The target is a DUF2203 domain-containing protein from unclassified Cyanobacteriota.

Target sequence: MPAQAPTKKFFSLEEAVALLPFVRATFAEAHKAMLPLRDEVILYKRLQQSREEEALDYDDPDLVAINQILEEKISAYEDLFRLWIGKLTDKGIQVKQFEKGLIDFPYRSADTGEEYLLCWHLKDDGLFYFHGPNEGFAGRKPITLLPE

Starting nanobody, numbered sequentially like the target: QVQLVETGGGLVQTGGSLRLSCKASGRTSRIKTMGWFRQAPGKERDFVAKIEWEDGETTYADSVKGRFTISRDNASNMVYLLMNNLKPEDTAVYYCAASGRNGEYTYSELLYNYWGQGTQVTVSS

Predicted complex (target, then binder):
Amino acid sequence: MPAQAPTKKFFSLEEAVALLPFVRATFAEAHKAMLPLRDEVILYKRLQQSREEEALDYDDPDLVAINQILEEKISAYEDLFRLWIGKLTDKGIQVKQFEKGLIDFPYRSADTGEEYLLCWHLKDDGLFYFHGPNEGFAGRKPITLLPE
Amino acid sequence: QVQLVETGGGLVQTGGSLRLSCKASGRTSRIKTMGWFRQAPGKERDFVAKIEWEDGETTYADSVKGRFTISRDNASNMVYLLMNNLKPEDTAVYYCAASGRNGEYTYSELLYNYWGQGTQVTVSS
């Protein structure tokens, strides 16, 4: 059967935990592979800022050239970004911030039918937090409070 | 080549509202996405909202969904952020940003080419 991206997949806690080694490996490899291009984007952002402080008008030829190169580097970075993210989103995982390794696993309480997001990022030692769909990383709560 | 200027920041009480504005000037025809980011003291700059120029599709950070609304006026090259039900946690410098790309994953600040100088929003208790 052809692979189908789930429109909406809900994870059990056990399923999500079992995927953490795969998620960690994916981010580790992705970040390493993208580092040179990330460094170029950062370099050209610094050149852009420096030239903007010196330019007399927005048609400055050096600024135009820097902006074009920056656009090309950002485009290449986004293309690789999409490639690596696809490995996670094809499994139904939501990627909220790629650079920080911030992801959510959609979860639905069997008891209430309410939806939550099991929340993890690279600095977490395990899947220990969740939040509501409108609360984000800053609003995450200990998994011990997760409605079943 | 693109200049972005934010206005509308200020001091507001918890539960209050503010509307931020961002004027884009220069070579604006290449802009495909505009967004808002914010940076709280001692924290990294975080995504808030974006709007895609062609279809008007909007995306919001989870922490602001239902409270913030991004909109644009194509004729004036203006982007707005209406912030309702503000909380002390919303205190930050808010930056307008623009990208020459439409991207599903334009959450990352690295994907935005052009930035404003920022406007301070302070939410008091």
């Amino acid at each position: 059967m052809p692979a189908q991206a789930p429109t909406k997949k809900f994870f059990s806690l056990e399923e999500a935990v079992a995927l953490l080694p795969f998620v960690r490996a994916t981010f580790a490899e992705a970040h390493k592979a993208m580092l040179p291009l990330r460094d170029e984007v950062i370099l050209y952002k610094r050149l852009q800022q420096s030239r903007e402080e010196e330019a007399l008008d927005y048609d400055d030829p050096d600024l135009v050239a820097i902006n074009q190169i920056l656009e090309e580097k950002i485009s290449a970075y986004e293309d690789l970004f999409r490639l690596w993210i696809g490995k996670l989103t094809d499994k139904g995982i939501q990627v909220k911030q790629f650079e920080k390794g911030l992801i959510d696993f959609p979860y639905r309480s069997a008891d209430t039918g309410e939806e939550y997001l099991l929340c993890w990022h690279l600095k977490d030692d395990g899947l220990f937090y969740f939040h509501g769909p409108n609360e984000g990383f800053a609003g995450r709560k200990p998994i011990t409070l997760l409605p079943e | 080549q693109v200049q972005l200027v934010e206005t509308g920041g200020g001091l507001v009480q918890t539960g209050g509202s503010l509307r931020l504005s961002c004027k884009a000037s220069g070579r604006t025809s290449r802009i495909k996405t505009m967004g808002w980011f914010r940076q709280a003291p001692g924290k990294e700059r975080d995504f808030v909202a974006k709007i895609e120029w062609e279809d008007g599709e909007t995306t919001y950070a989870d922490s602001v969904k239902g409270r913030f609304t991004i909109s644009r006026d194509n004729a004036s090259n203006m982007v707005y952020l209406l912030m309702n039900n503000l909380k002390p946690e919303d205190t930050a410098v808010y930056y307008c940003a623009a990208s020459g790309r439409n991207g599903e994953y334009t959450y990352s600040e690295l994907l935005y080419n052009y930035w404003g100088q920022g406007t301070q929003v302070t939410v008091s208790s």

Every structure and every verdict on binding here is a computed prediction, with nothing measured.

## Trial 1: R27H and N113V

We begin with R27H in CDR1 and N113V in CDR3, which together score level with the starting design, our first reference. H27 gains a hydrogen bond to target D59. V113 rests against target L70, giving up asparagine's contact with I74 and backbone hydrogen bond to Q48. Gains and losses may cancel, and neither substitution is kept.

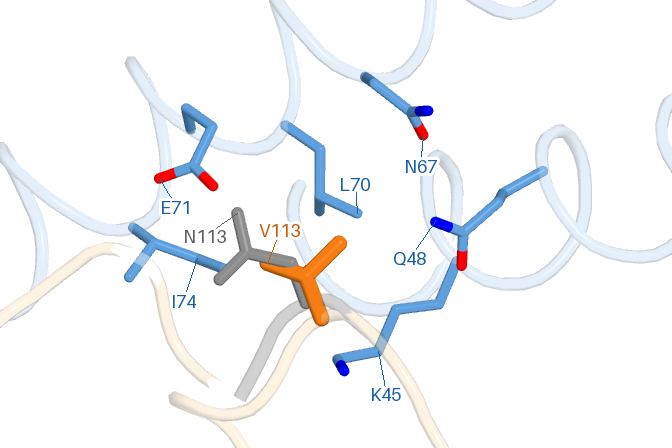
N113V near target Q48, L70 and I74, with the old side chain gray, the new one orange and target residues blue. Only one of the repeated predictions is pictured each time, with dashes for its possible hydrogen bonds; a bond that most other predictions lack is treated as absent in the text.

## Trial 2: L110I

L110I, in CDR3, ranks better and becomes the reference. Leucine lies against target R38, K45 and Y77. Isoleucine keeps Y77, reaches V41 and makes a backbone hydrogen bond to K45. Both side chains suit a hydrophobic patch, and neighboring contacts shift too, so the gain may reflect how the whole loop settles.

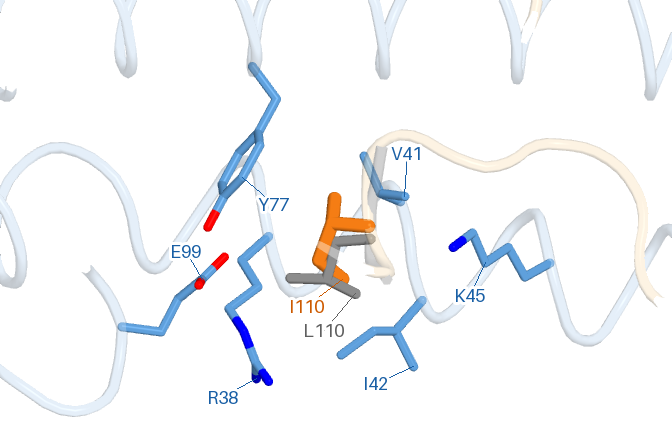
L110I among target R38, V41, K45 and Y77.

## Trial 3: Y107N and I110V

Pairing Y107N with I110V scores below the reference. Binder Y107 only grazes target I85 and V95 through F98, and asparagine makes no lasting contact. The smaller V110 touches target R38, V41 and Y77 but loses the backbone bond to K45. Either substitution could be responsible.

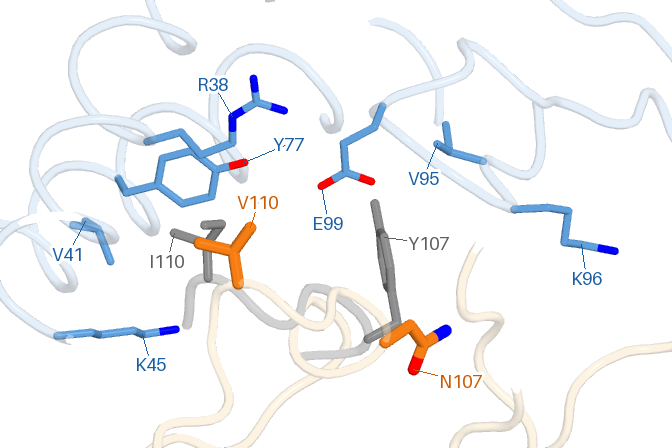
I110V and Y107N, with target V41, K45, Y77 and K96.

## Trial 4: Y107K and L111Q

With Y107K and L111Q, the design ranks far worse. K107 finds no steady partner. Binder L111 sits against target I74, E78 and F81, whereas glutamine retains only E78. A polar amide is plausibly a poor cover for those hydrophobic helix residues, though the pairing leaves its share uncertain.

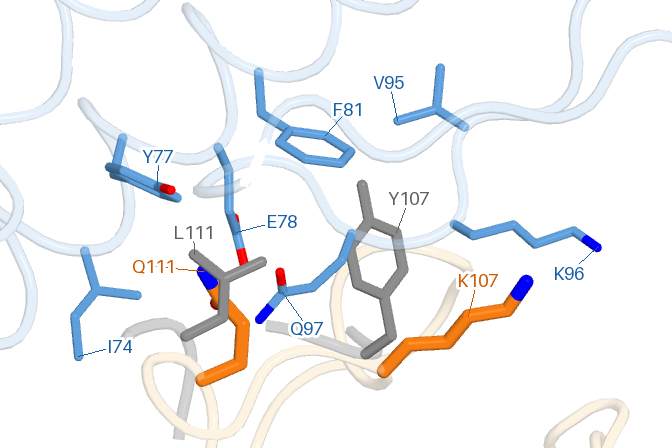
L111Q and Y107K, with target I74, E78, F81 and K96.

## Trial 5: Y114F

Y114F leaves the ranking essentially unchanged and is not kept. This CDR3 tyrosine skims target Q48 and N67, and phenylalanine settles against N67. The hydroxyl appears to contribute little.

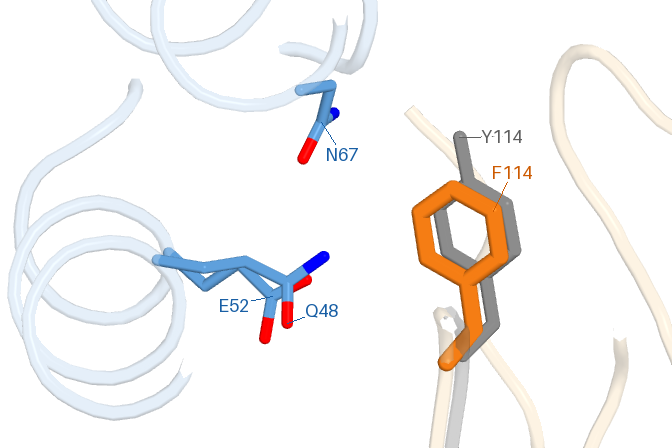
Y114F beside target Q48, E52 and N67.

## Trial 6: Y107A and I110M

Y107A with I110M ties with the reference, which stays. Alanine gives up tyrosine's light contacts. M110 preserves the contacts with target V41, Y77 and K45 and extends to R38 and I42. Either the ring at binder position 107 matters little, or methionine makes up for its loss.

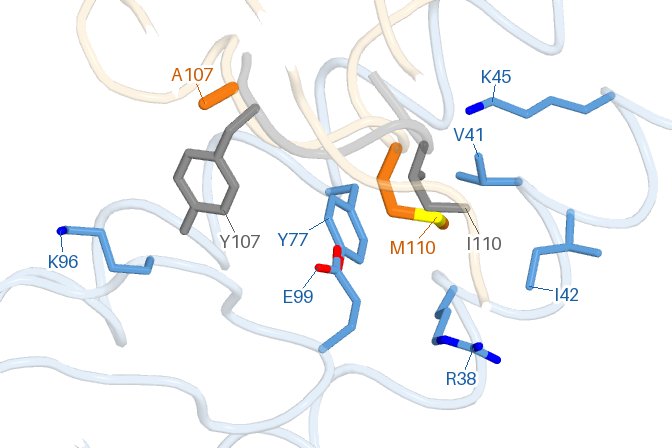
I110M and Y107A, with target R38, V41, I42, Y77 and K96.

## Trial 7: N113D

N113D ranks worse. In the reference, binder N113 hydrogen-bonds to target E71 and, through a backbone bond, to Q48. Aspartate loses both and merely brushes I74. Since valine was tolerated here in trial 1, the likelier problem is a negative charge placed near target E71.

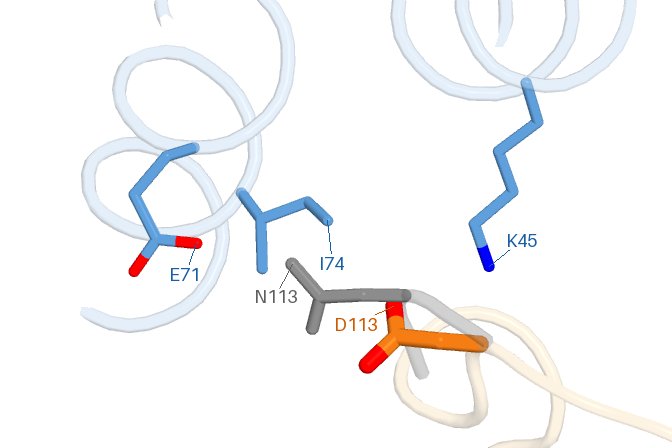
N113D near target K45, E71 and I74.

## Trial 8: R101Y and L111Y

The CDR3 pair R101Y and L111Y scores far below the reference. Binder R101 forms salt bridges with target E71 and E78, which a neutral tyrosine cannot replace. Y111 loses leucine's contacts with target E78 and F81. Both tyrosines end up against I74 and the nanobody shifts position, so we cannot separate lost charge from poor fit.

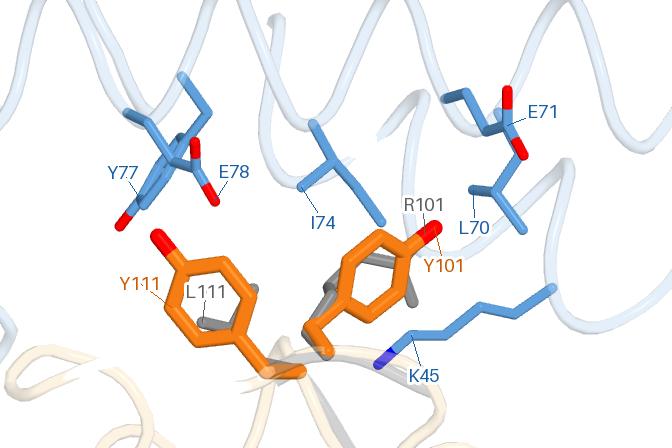
R101Y and L111Y near target E71, I74 and E78, with the old binder laid onto the new pose.

## Trial 9: L111G

On its own, L111G ranks far worse. Glycine removes the side chain that meets target I74, E78 and F81, and the prediction no longer places the nanobody with confidence. This suggests that binder position 111 is an anchor, although glycine may also loosen the loop.

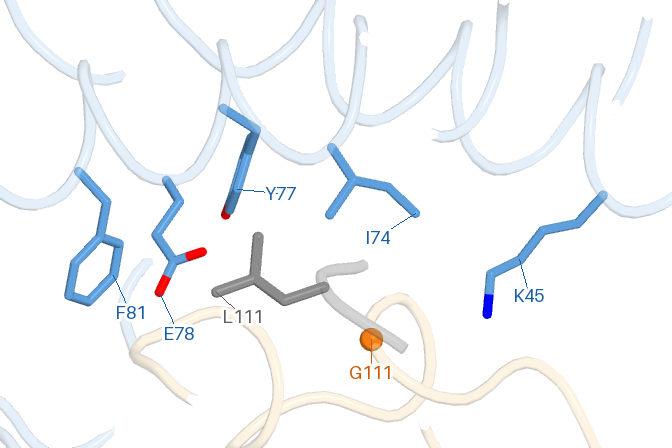
L111G, with target I74, Y77, E78 and F81.

## Trial 10: G103S and S108N

Together, G103S and S108N in CDR3 score above the reference, and both are carried forward. Where glycine had no steady contact, S103 hydrogen-bonds to target E78. N108 does what serine did, touching target F81 and hydrogen-bonding to E99. The added bond is a plausible explanation, but neither substitution is tested alone.

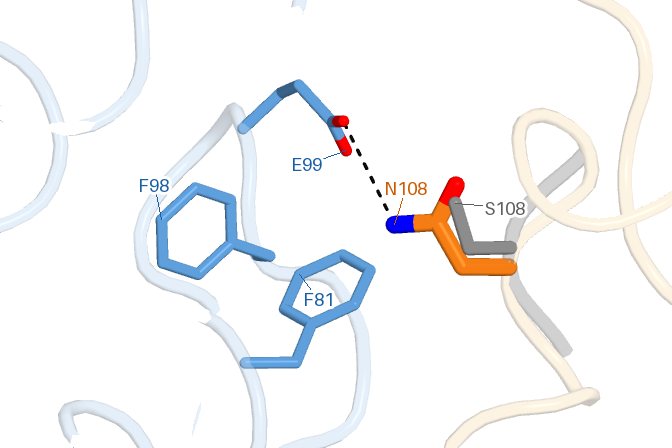
S108N beside target F81, F98 and E99.

## Trial 11: L111F

L111F ranks better, giving us a new reference. Phenylalanine keeps leucine's contacts with target I74 and E78 and trades F81 for Y77. A broad nonpolar ring probably covers this helix face more effectively. Tyrosine's result in trial 8 could stem from its hydroxyl or from the accompanying R101Y.

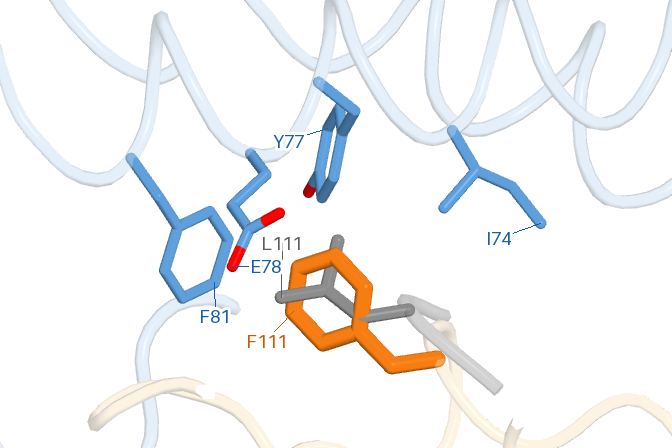
L111F against target I74, Y77, E78 and F81.

## Trial 12: K32N

For K32N, in CDR1, the score holds about steady and the reference stands. Neither lysine nor asparagine stays in contact with the target, so removing this charge seems to have little to affect.

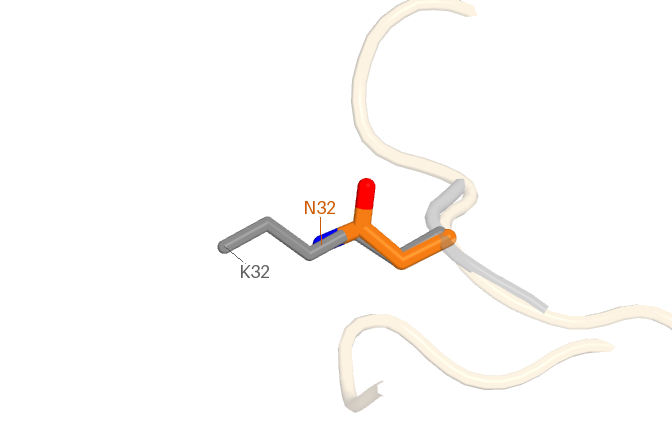
K32N, with no target residue close enough to draw.

## Trial 13: W53R

W53R, in CDR2, ranks alongside the reference and is set aside. Exchanging an aromatic ring for a positive charge is a big chemical change, but neither side chain engages the target.

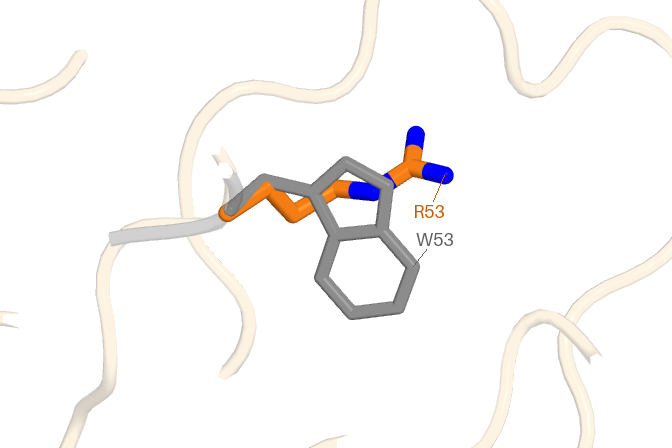
W53R, with no target residue within drawing range.

## Trial 14: G100L

G100L scores neither clearly above nor below the reference and is not adopted. Unlike glycine, the CDR3 leucine just reaches target E71, while neighboring binder R101 loses touch with target S75. The extra bulk seems to fit without finding a useful hydrophobic partner.

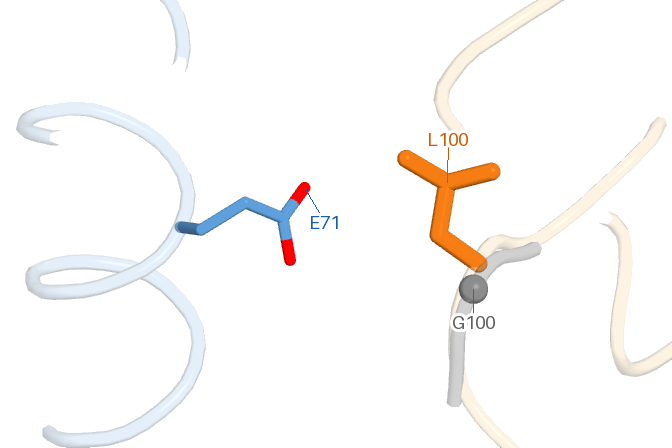
G100L near target E71.

## Trial 15: R101N

R101N scores below the reference. Arginine pairs with target E71 and E78 and lies along I74 and S75. The shorter, neutral asparagine holds only E78, by a hydrogen bond and packing. Binder R30 picks up a salt bridge to target E71, apparently without making up the difference. Like trial 8, this points to a need for reach and positive charge.

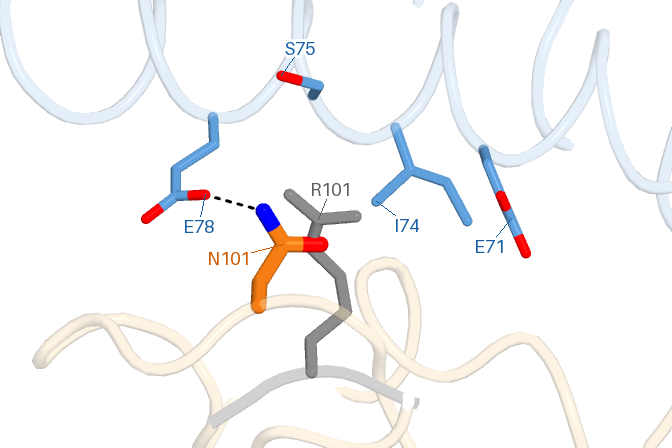
R101N facing target E71, I74, S75 and E78.

## Trial 16: I110M

I110M, now alone, ranks on a par with the reference, so isoleucine stays. Both residues touch target V41, I42 and Y77 and keep the backbone bond to K45. Methionine also reaches R38, with no evident benefit.

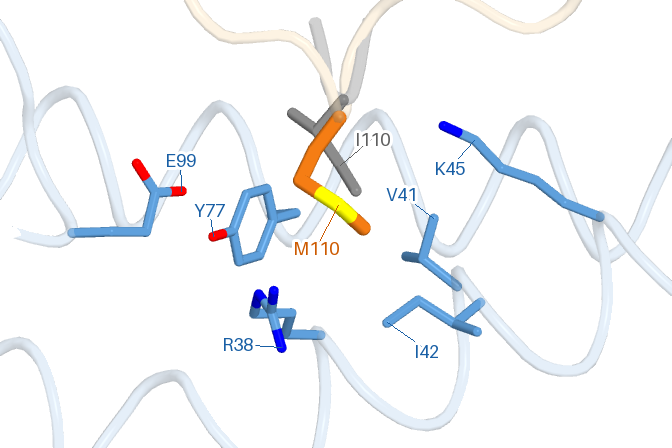
I110M among target R38, V41, I42, K45 and Y77.

## Trial 17: I110L

Going back with I110L makes no clear difference to the score, and the reference is retained. Leucine now reproduces isoleucine's contacts, including the backbone bond to target K45, and adds R38. Isoleucine's advantage in trial 2 therefore seems to depend on the surrounding loop, which has since changed.

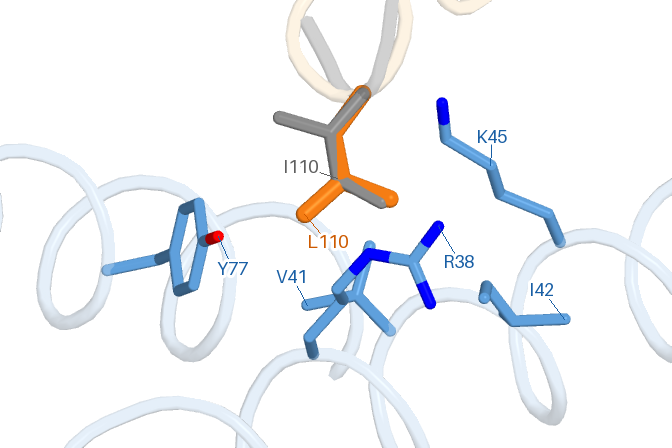
I110L among target R38, V41, I42, K45 and Y77.

## What this target wants

The best design is the reference from trial 11, carrying G103S, S108N, L110I and L111F. It ranks far better than the start, and its interface is predicted with confidence.

Final sequence: QVQLVETGGGLVQTGGSLRLSCKASGRTSRIKTMGWFRQAPGKERDFVAKIEWEDGETTYADSVKGRFTISRDNASNMVYLLMNNLKPEDTAVYYCAASGRNSEYTYNEIFYNYWGQGTQVTVSS

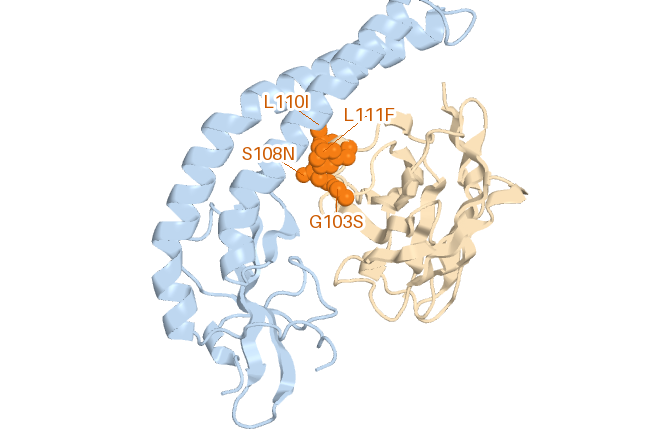
The final complex, with the target pale blue, the binder pale orange and side chains that differ from the start as orange spheres.

The predictions favor an interface carried mainly by CDR3. Binder position 111 wants a substantial hydrophobic side chain against target I74, Y77 and E78, with phenylalanine the best of those tried. Position 110 accepts isoleucine, leucine or methionine against target V41, I42 and Y77, while backbone hydrogen bonds tie this stretch of the loop to target K45.

Beside that core, the acidic target residues E71 and E78 favor arginine at binder position 101. Serine at 103 and asparagine at 108, favored as a pair, hydrogen-bond to target E78 and E99 respectively. Binder Y105 covers target F81, R82 and I85, and framework residues E44 and D62 pair with target K100 and K96, though none of those binder positions was varied.

The predictions argue against stripping the side chain from binder position 111, losing the positive charge at 101 or placing aspartate at 113. Polar replacements at 111 and valine at 110 also look unfavorable, but were seen only in pairs. The substitutions tried at 32, 53, 100 and 114 offer little change in predicted binding.